Designing an antibody Fv against a DUF4258 domain-containing protein

The target, a DUF4258 domain-containing protein from Thiocapsa imhoffii: MRDCKIRPPFSLSCRRGADSLSRASEASGSGLAMDFILTDHANKRCLKRRIQVDWIRQALQHPARIESDAEDDSLVHVLYPVPERVFRILRVIYNETVDPVSIVTAYFDDEVTDL

The starting Fv: VH: QVQLQESGPGLVKPSQTLSLTCTVSGGSISSEDYDWSWIRQPPGKGLEWIGVILYLGPTKYSPSLKSRVSISWDTSKNQFSLKLSSVTPADTAVYYCARDNTEILGVALDYWGQGTMVTVSS VL: QSALTQPPSVSGTPGQSVTISCAGANNDVGYLEYVSWYQQLPGTAPKLMIYKVSERPSGIPDRFSGSKSGNTASLTISGLQAEDEADYYCASLDDLDAVVFGTGTKLTVL

Structure prediction before any mutation:
């Protein structure tokens, strides 16, 4: 199995195709590729559910799983086990078609058991 | 003015599925500002939270009811619904639907339905 | 997981102040950070009286006040009136973001 390095902000090097791997390698620099914003809804949910923005950053940089949204091709789901919450699975949903990417919502998905 | 109204059968036989619907008027159920909850209260007892359906999120359920409960919505009818399977007389209660205001940190159930009594009896 | 413990009943006379406590079973101050309070008059649905520990919704008299100290939240009703006779419930989110209600307190106005 090849080494799968998660490159900030949102390239997954284990995705299909050389283009995805290329982008992950080239994104080693800093700057705009690491930026994201929260929608007003996402910000309210994070405050209400005590989700730290750093956990969202970690999920985007080091996703344990990446899924497509079933209804909206612009949305991507990333799953990240949060050590500070006894490895509860944080699901972050973001719009990948804008720069900086826009976090639409985040929540702990306690139904996910196969990470 | 937002209003919530519960509807469904008042009498359900043991082992059947209790099915209730909450109709929302004066506002949209598909608003990022709100989540939608079911709560029940057995006669003479306290309030028991059943679960919530989150805007752009999952449903969450009380651990004690999770194996028997589902909450869903129908945005075209501006409604959300409760199903509780395998009911027993212990499920006899007044059932409330309520709106949780996400503009407010913590839990803030700012509008409630009037409640509907459901009796589980042979 | 844990119920919020309230006294089963409290009483007072008109014009006095009464305080209803709401305590978490775990010593987790964050657990009660955003407590809310509900009044339930006989035969009616609960009504939101206090949110975020101490904030009043529009239309709630300022004689209803909330506070928190340690792992205990409190609802204080000053200038007690006959119409305050009701059941009172606190609520908060637990560590898994489920709603937990208190056990309920019956307030009697003597």
């Amino acid at each position: 199995m090849r080494d799968c390095k998660i490159r900030p902000p949102f390239s997954l090097s284990c995705r299909r195709g050389a283009d995805s791997l290329s982008r992950a390698s080239e994104a080693s620099g800093s700057g705009l590729a690491m930026d994201f914003i929260l929608t007003d809804h996402a910000n309210k949910r994070c405050l209400k559910r005590r989700i730290q923005v750093d956990w969202i950053r970690q999920a985007l940089q080091h996703p344990a799983r990446i899924e497509s949204d079933a209804e909206d091709d612009s949305l991507v789901h990333v799953l990240y086990p949060v050590p500070e919450r006894v490895f509860r699975i944080l699901r972050v949903i973001y719009n990948e078609t804008v720069d900086p990417v826009s976090i639409v919502t985040a929540y702990f998905d306690d139904e996910v058991t196969d990470l | 003015q937002v209003q919530l109204q519960e509807s469904g059968p008042g009498l359900v036989k043991p082992s059947q599925t209790l099915s209730l619907t909450c109709t929302v008027s004066g506002g949209s159920i598909s608003s990022e500002d709100y989540d939608w909850s079911w709560i029940r209260q057995p006669p003479g007892k306290g309030l028991e939270w059943i679960g919530v359906i989150l805007y752009l999120g999952p449903t969450k359920y009380s651990p004690s009811l999770k194996s028997r409960v589902s909450i869903s919505w129908d945005t075209s009818k501006n409604q959300f619904s409760l199903k509780l399977s395998s009911v027993t007389p212990a499920d006899t209660a007044v059932y409330y639907c309520a709106r949780d205001n996400t503009e407010i940190l913590g839990v803030a159930l700012d509008y409630w339905g009037q409640g509907t009594m459901v009796t589980v009896s042979s | 997981q844990s119920a919020l413990t309230q006294p089963p009943s409290v009483s007072g006379t008109p014009g006095q102040s009464v305080t209803i406590s709401c305590a978490g079973a775990n010593n987790d101050v964050g657990y009660l950070e955003y407590v809310s309070w509900y009044q339930q008059l006989p035969g009616t649905a609960p009504k939101l009286m206090i949110y975020k520990v101490s904030e009043r919704p529009s239309g709630i008299p300022d004689r209803f006040s909330g506070s928190k100290s340690g792992n205990t939240a409190s609802l204080t009703i000053s200038g007690l009136q006959a119409e305050d006779e009701a059941d009172y419930y606190c609520a908060s989110l637990d560590d898994l973001d489920a709603v937990v209600f208190g056990t309920g307190t019956k307030l009697t106005v003597l």

The target site includes His41, Lys44, Arg45, Leu47, Lys48 and Arg49 on a helical stretch, Arg88 and Tyr107 on strands, and Arg50, Arg85, Asp110 and Glu111 in loops. Antibody residues are marked heavy-chain or light-chain and numbered sequentially along each chain.

All structures and binding outcomes here are computed predictions, not measurements. Each design is made from, and compared with, the best so far, called the working design.

1. What is the expected affinity change for light-chain D97S? A decrease. In CDR-L3, Asp97 forms a salt bridge with target Arg88. With serine, the complex cannot be modeled with confidence, so its contacts are unknown, but losing the charge that pairs with arginine is a plausible cause. Aspartate stays.

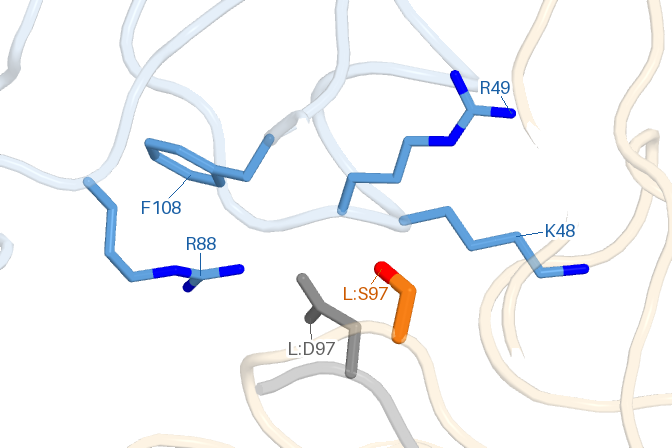
Light-chain D97S with target Lys48, Arg49, Arg88 and Phe108; close-ups show the old side chain gray, the new one orange and target residues blue. Throughout, dashed lines are the polar contacts of just the one model drawn; the description keeps to bonds found in a majority of the models.

2. With heavy-chain E103D, is the binder predicted to hold the target less tightly? No, about equally tightly. In CDR-H3, Glu103 pairs with target Lys44 but lies near the like charge of target Asp40. The shorter aspartate keeps the salt bridge, rests against that lysine and avoids the nearby acid. This brings no clear benefit, so glutamate stays.

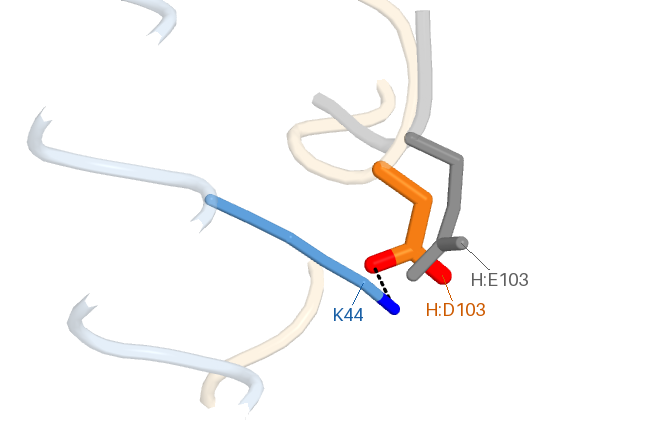
Heavy-chain E103D with target Lys44.

3. How is heavy-chain L54K expected to bind relative to the working design? Far more weakly. Leu54, in CDR-H2, only grazes target Arg45 and Arg49, and the lysine variant yields no reliable placement. A positive charge beside these arginines probably repels them. The substitution is dropped.

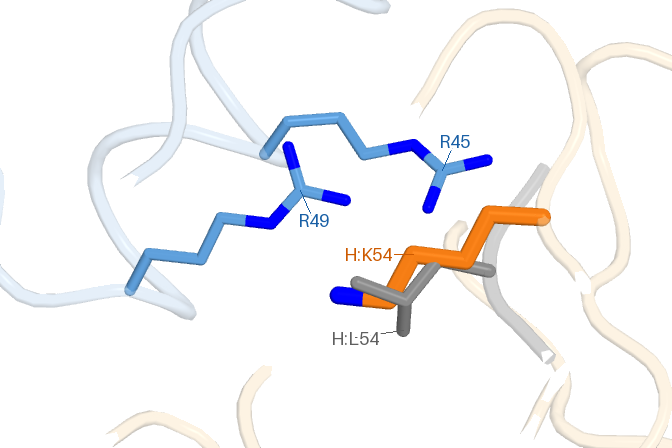
Heavy-chain L54K with target Arg45 and Arg49.

4. Does heavy-chain D100I leave predicted binding intact? No, it impairs it severely. Asp100, in CDR-H3, makes a salt bridge with target Lys48. No dependable complex emerges with isoleucine, whose branched, nonpolar side chain would presumably deprive that lysine of its charge partner. The working design is unchanged.

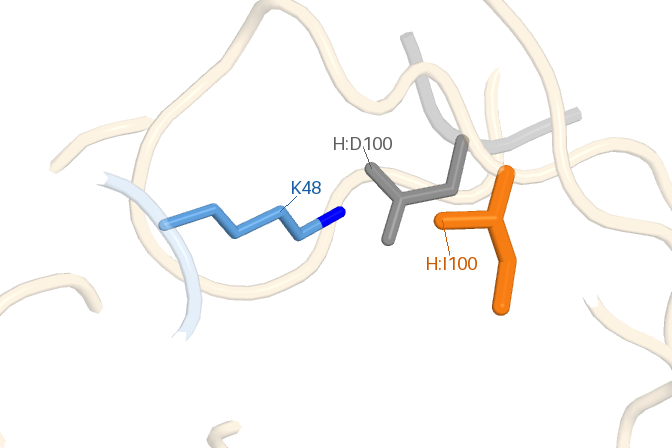
Heavy-chain D100I with target Lys48.

5. What affinity change is expected from heavy-chain L105Y? None to speak of. Leu105, in CDR-H3, lies against target Leu47. Tyrosine keeps that contact, spreads over target Lys48, Arg49 and Arg50, and hydrogen-bonds to the last. Meanwhile, heavy-chain Thr102 loses its packing against target Arg45, which may offset the gain. Tyrosine is not carried forward.

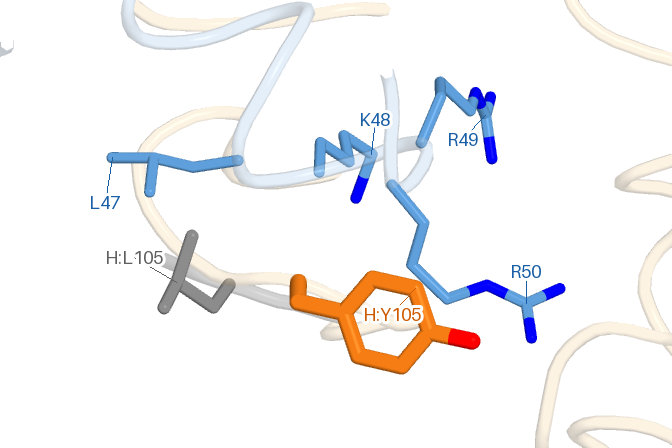
Heavy-chain L105Y with target Leu47, Lys48, Arg49 and Arg50.

6. With heavy-chain D100L, does the binder's predicted grip loosen? Yes, it does. Leucine cannot reproduce the salt bridge from CDR-H3 to target Lys48, and the model is too uncertain to show new contacts. The setback is smaller than with isoleucine, but both suggest that this position needs its charge. Aspartate is retained.

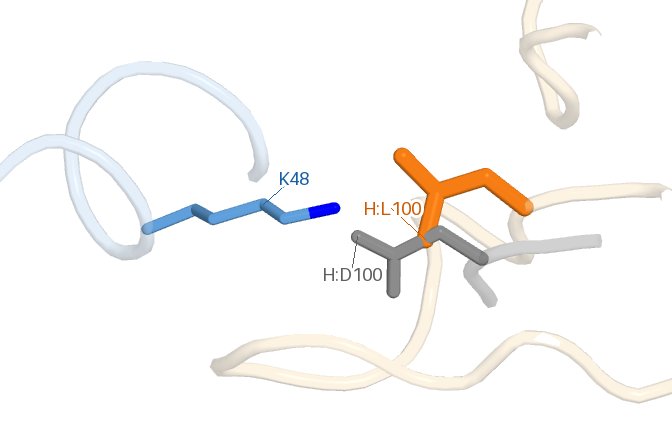
Heavy-chain D100L with target Lys48.

7. What is the expected binding outcome of heavy-chain L54E and L105E together? Likely improved. In CDR-H2, Glu54 forms a salt bridge with target Arg49, which leucine only brushed. In CDR-H3, Glu105 lies against target Leu47, as leucine did. Light-chain Asp97 also gains a salt bridge with target Arg85. Charge matching at heavy-chain position 54 would fit the opposite result with lysine, but neither substitution is tested alone. Both enter the working design.

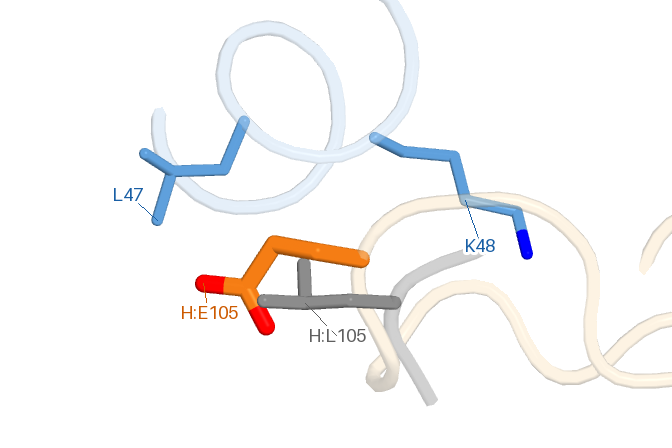
Heavy-chain L105E with target Leu47 and Lys48.

8. Does heavy-chain T102I preserve predicted binding? Yes, and it improves it greatly. In CDR-H3, threonine rests on target Arg45, whereas isoleucine fits against target His41, Lys44 and Lys48. The larger nonpolar side chain probably suits the histidine ring and the lysines' hydrocarbon stems. Other gains may contribute: heavy-chain Asp33 forms a salt bridge with target Lys44, and heavy-chain Glu54 now packs and pairs with target Arg45. Isoleucine joins the working design.

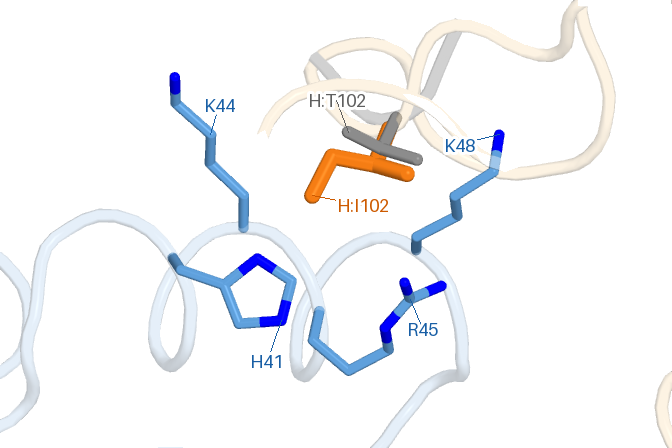
Heavy-chain T102I with target His41, Lys44, Arg45 and Lys48.

9. What is the expected affinity change for heavy-chain E32A? Essentially none. Glu32, in CDR-H1, has a backbone hydrogen bond with target His41, and alanine keeps it. The glutamate side chain therefore seems dispensable, but removing it offers no advantage, so it stays.

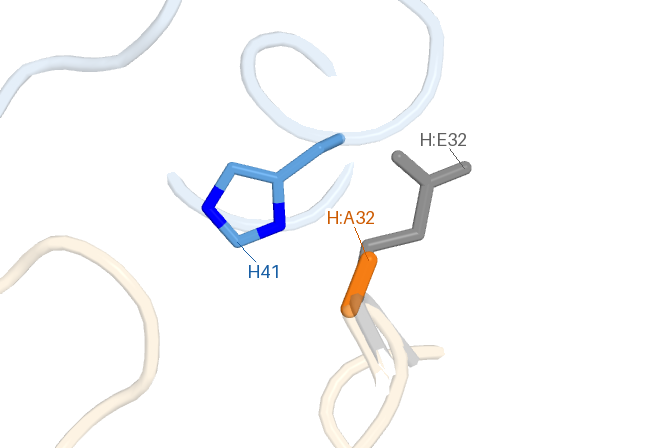
Heavy-chain E32A with target His41.

10. With heavy-chain D35I and E103Y, is the binder predicted to become less sticky toward the target? Yes, much less. In CDR-H1, Asp35 forms salt bridges with target Arg45 and Arg49, which isoleucine trades for packing against target Lys48. In CDR-H3, Tyr103 rests on target Lys44 as glutamate did, while heavy-chain Glu105 loses contact with target Leu47. The missing salt bridges are the likeliest cause, though the substitutions' effects cannot be separated. Neither is kept.

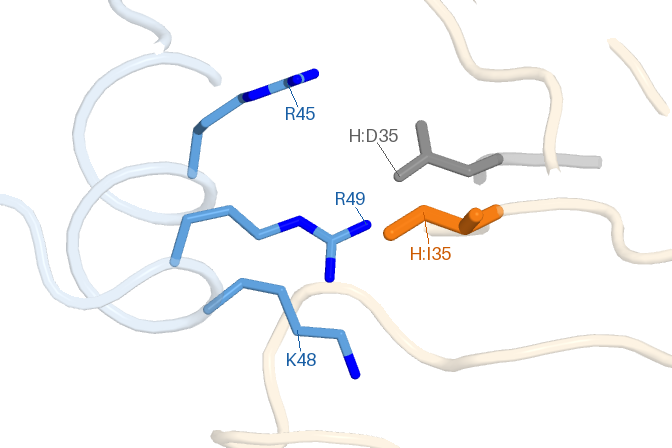
Heavy-chain D35I with target Arg45, Lys48 and Arg49.

11. How is heavy-chain A108V expected to compare with the working design? Binding is likely impaired. Both side chains at this CDR-H3 position scarcely reach target Lys48, but with valine, heavy-chain Ile102 no longer lies against target Lys44. The extra bulk may act indirectly by shifting the loop. Alanine stays.

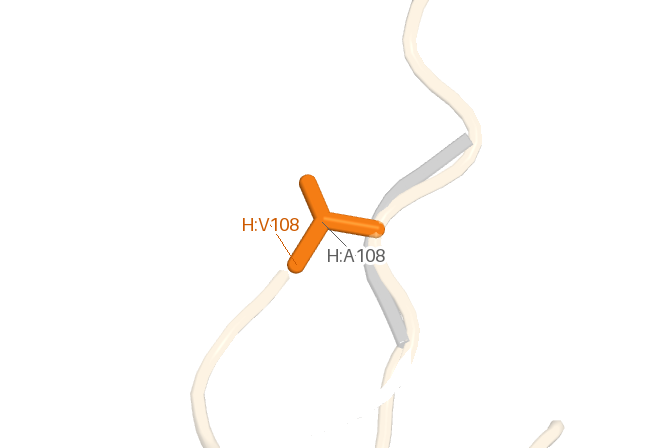
Close-up of heavy-chain A108V, with no target residue near enough to draw.

12. Does light-chain D94R leave predicted binding intact? No, it weakens it sharply. Asp94, in CDR-L3, has a backbone hydrogen bond with target Arg50, while arginine finds no lasting contact. Light-chain Glu33 gains a salt bridge with target Arg50, and light-chain Leu96 settles against target Arg49 and Arg50. However, heavy-chain Asp35 loses its bridge to target Arg49, and heavy-chain Lys60 leaves both its partner, target Asp110, and the like-charged target Arg88. Added positive charge near this basic surface may shift the whole interface. The substitution is dropped.

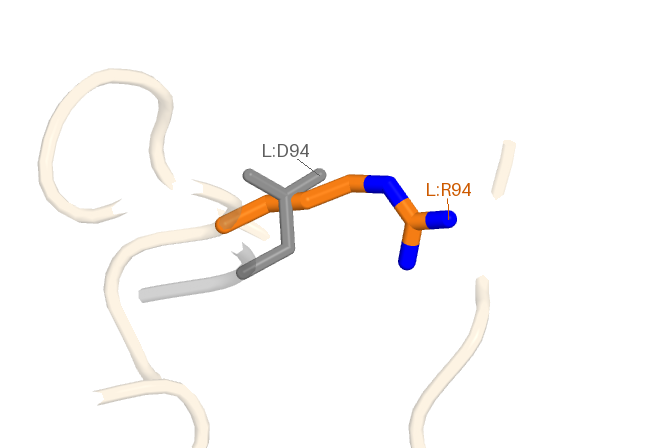
Close-up of light-chain D94R, with no target residue near enough to draw.

13. What affinity change is expected from heavy-chain E103D with V107E? Little or none. Both sit in CDR-H3. Asp103 maintains the packing against target Lys44, and Glu107 replaces valine's glancing contact with target Lys48 with a salt bridge to target Arg49. The contacts do not explain why this brings no gain. The working design stands.

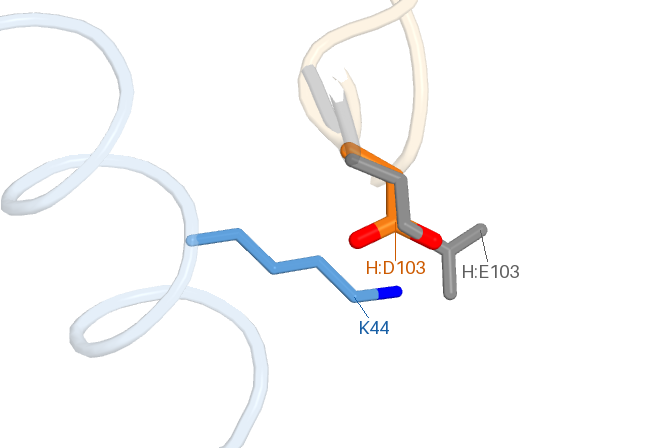
Heavy-chain E103D with target Lys44.

14. With heavy-chain E32Y and L56I, does the predicted hold on the target weaken? Yes, greatly. In CDR-H1, Tyr32 loses the backbone hydrogen bond and only skims target His41 and Arg45. In CDR-H2, Ile56 presses on target Thr105, where leucine lightly touched target His41, Val104, Thr105 and Tyr107. Heavy-chain Tyr55 loses its packing against target His41, and target Arg49 loses its salt bridge with heavy-chain Asp35 and its packing with light-chain Asp97. Since alanine is tolerated at heavy-chain position 32, tyrosine's bulk or isoleucine's branching is a likelier cause than lost charge. Neither is kept.

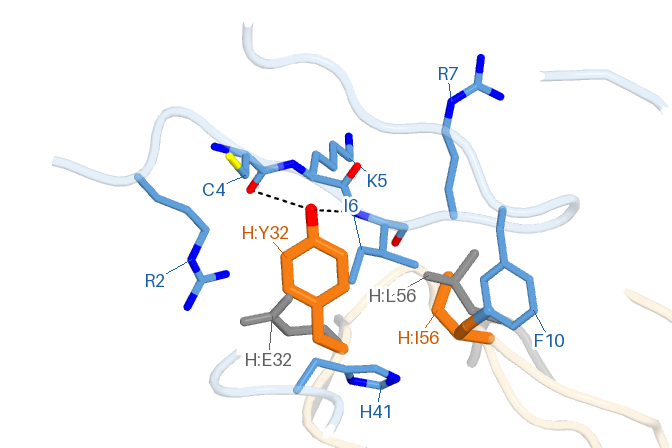
Heavy-chain L56I and E32Y, with the old binder laid onto the new pose, and target Arg2, Cys4, Lys5, Ile6, Arg7, Phe10 and His41.

The best design overall carries heavy-chain L54E, T102I and L105E, and is predicted to bind far better than the start.

Its sequence: VH: QVQLQESGPGLVKPSQTLSLTCTVSGGSISSEDYDWSWIRQPPGKGLEWIGVIEYLGPTKYSPSLKSRVSISWDTSKNQFSLKLSSVTPADTAVYYCARDNIEIEGVALDYWGQGTMVTVSS VL: QSALTQPPSVSGTPGQSVTISCAGANNDVGYLEYVSWYQQLPGTAPKLMIYKVSERPSGIPDRFSGSKSGNTASLTISGLQAEDEADYYCASLDDLDAVVFGTGTKLTVL

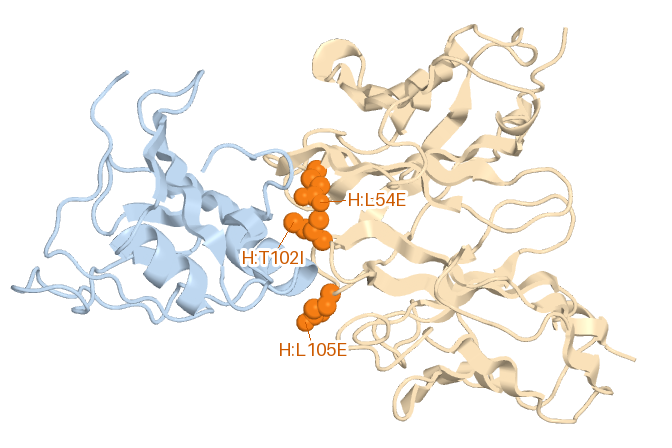
The whole final complex, with the target pale blue, the binder pale orange and the side chains of heavy-chain L54E, T102I and L105E as orange spheres.

For this target, the predictions favor acidic side chains facing its lysines and arginines. Heavy-chain Asp35 and Glu54 meet target Arg45 and Arg49, heavy-chain Asp33 meets target Lys44, and heavy-chain Asp100 meets target Lys48. Light-chain Asp97 engages target Arg50, Arg85 and Arg88. The charges reverse at target Asp110 and Glu111, which pair with heavy-chain Lys60 and Lys66.

They also favor nonpolar isoleucine at heavy-chain position 102, against target His41, Lys44 and Lys48, and small alanine at heavy-chain position 108. Backbone hydrogen bonds tie CDR-H3 to target Lys48 and the light chain to target Arg50 and Arg85. Heavy-chain positions 32, 103 and 105 have some latitude, accepting alanine, aspartate and tyrosine respectively.

The predictions disfavor positive charge at heavy-chain position 54 or light-chain position 94, and removing the acid from heavy-chain position 100 or light-chain position 97. They also argue against the heavy-chain pairs D35I with E103Y and E32Y with L56I, whose new packing comes at the cost of established polar contacts.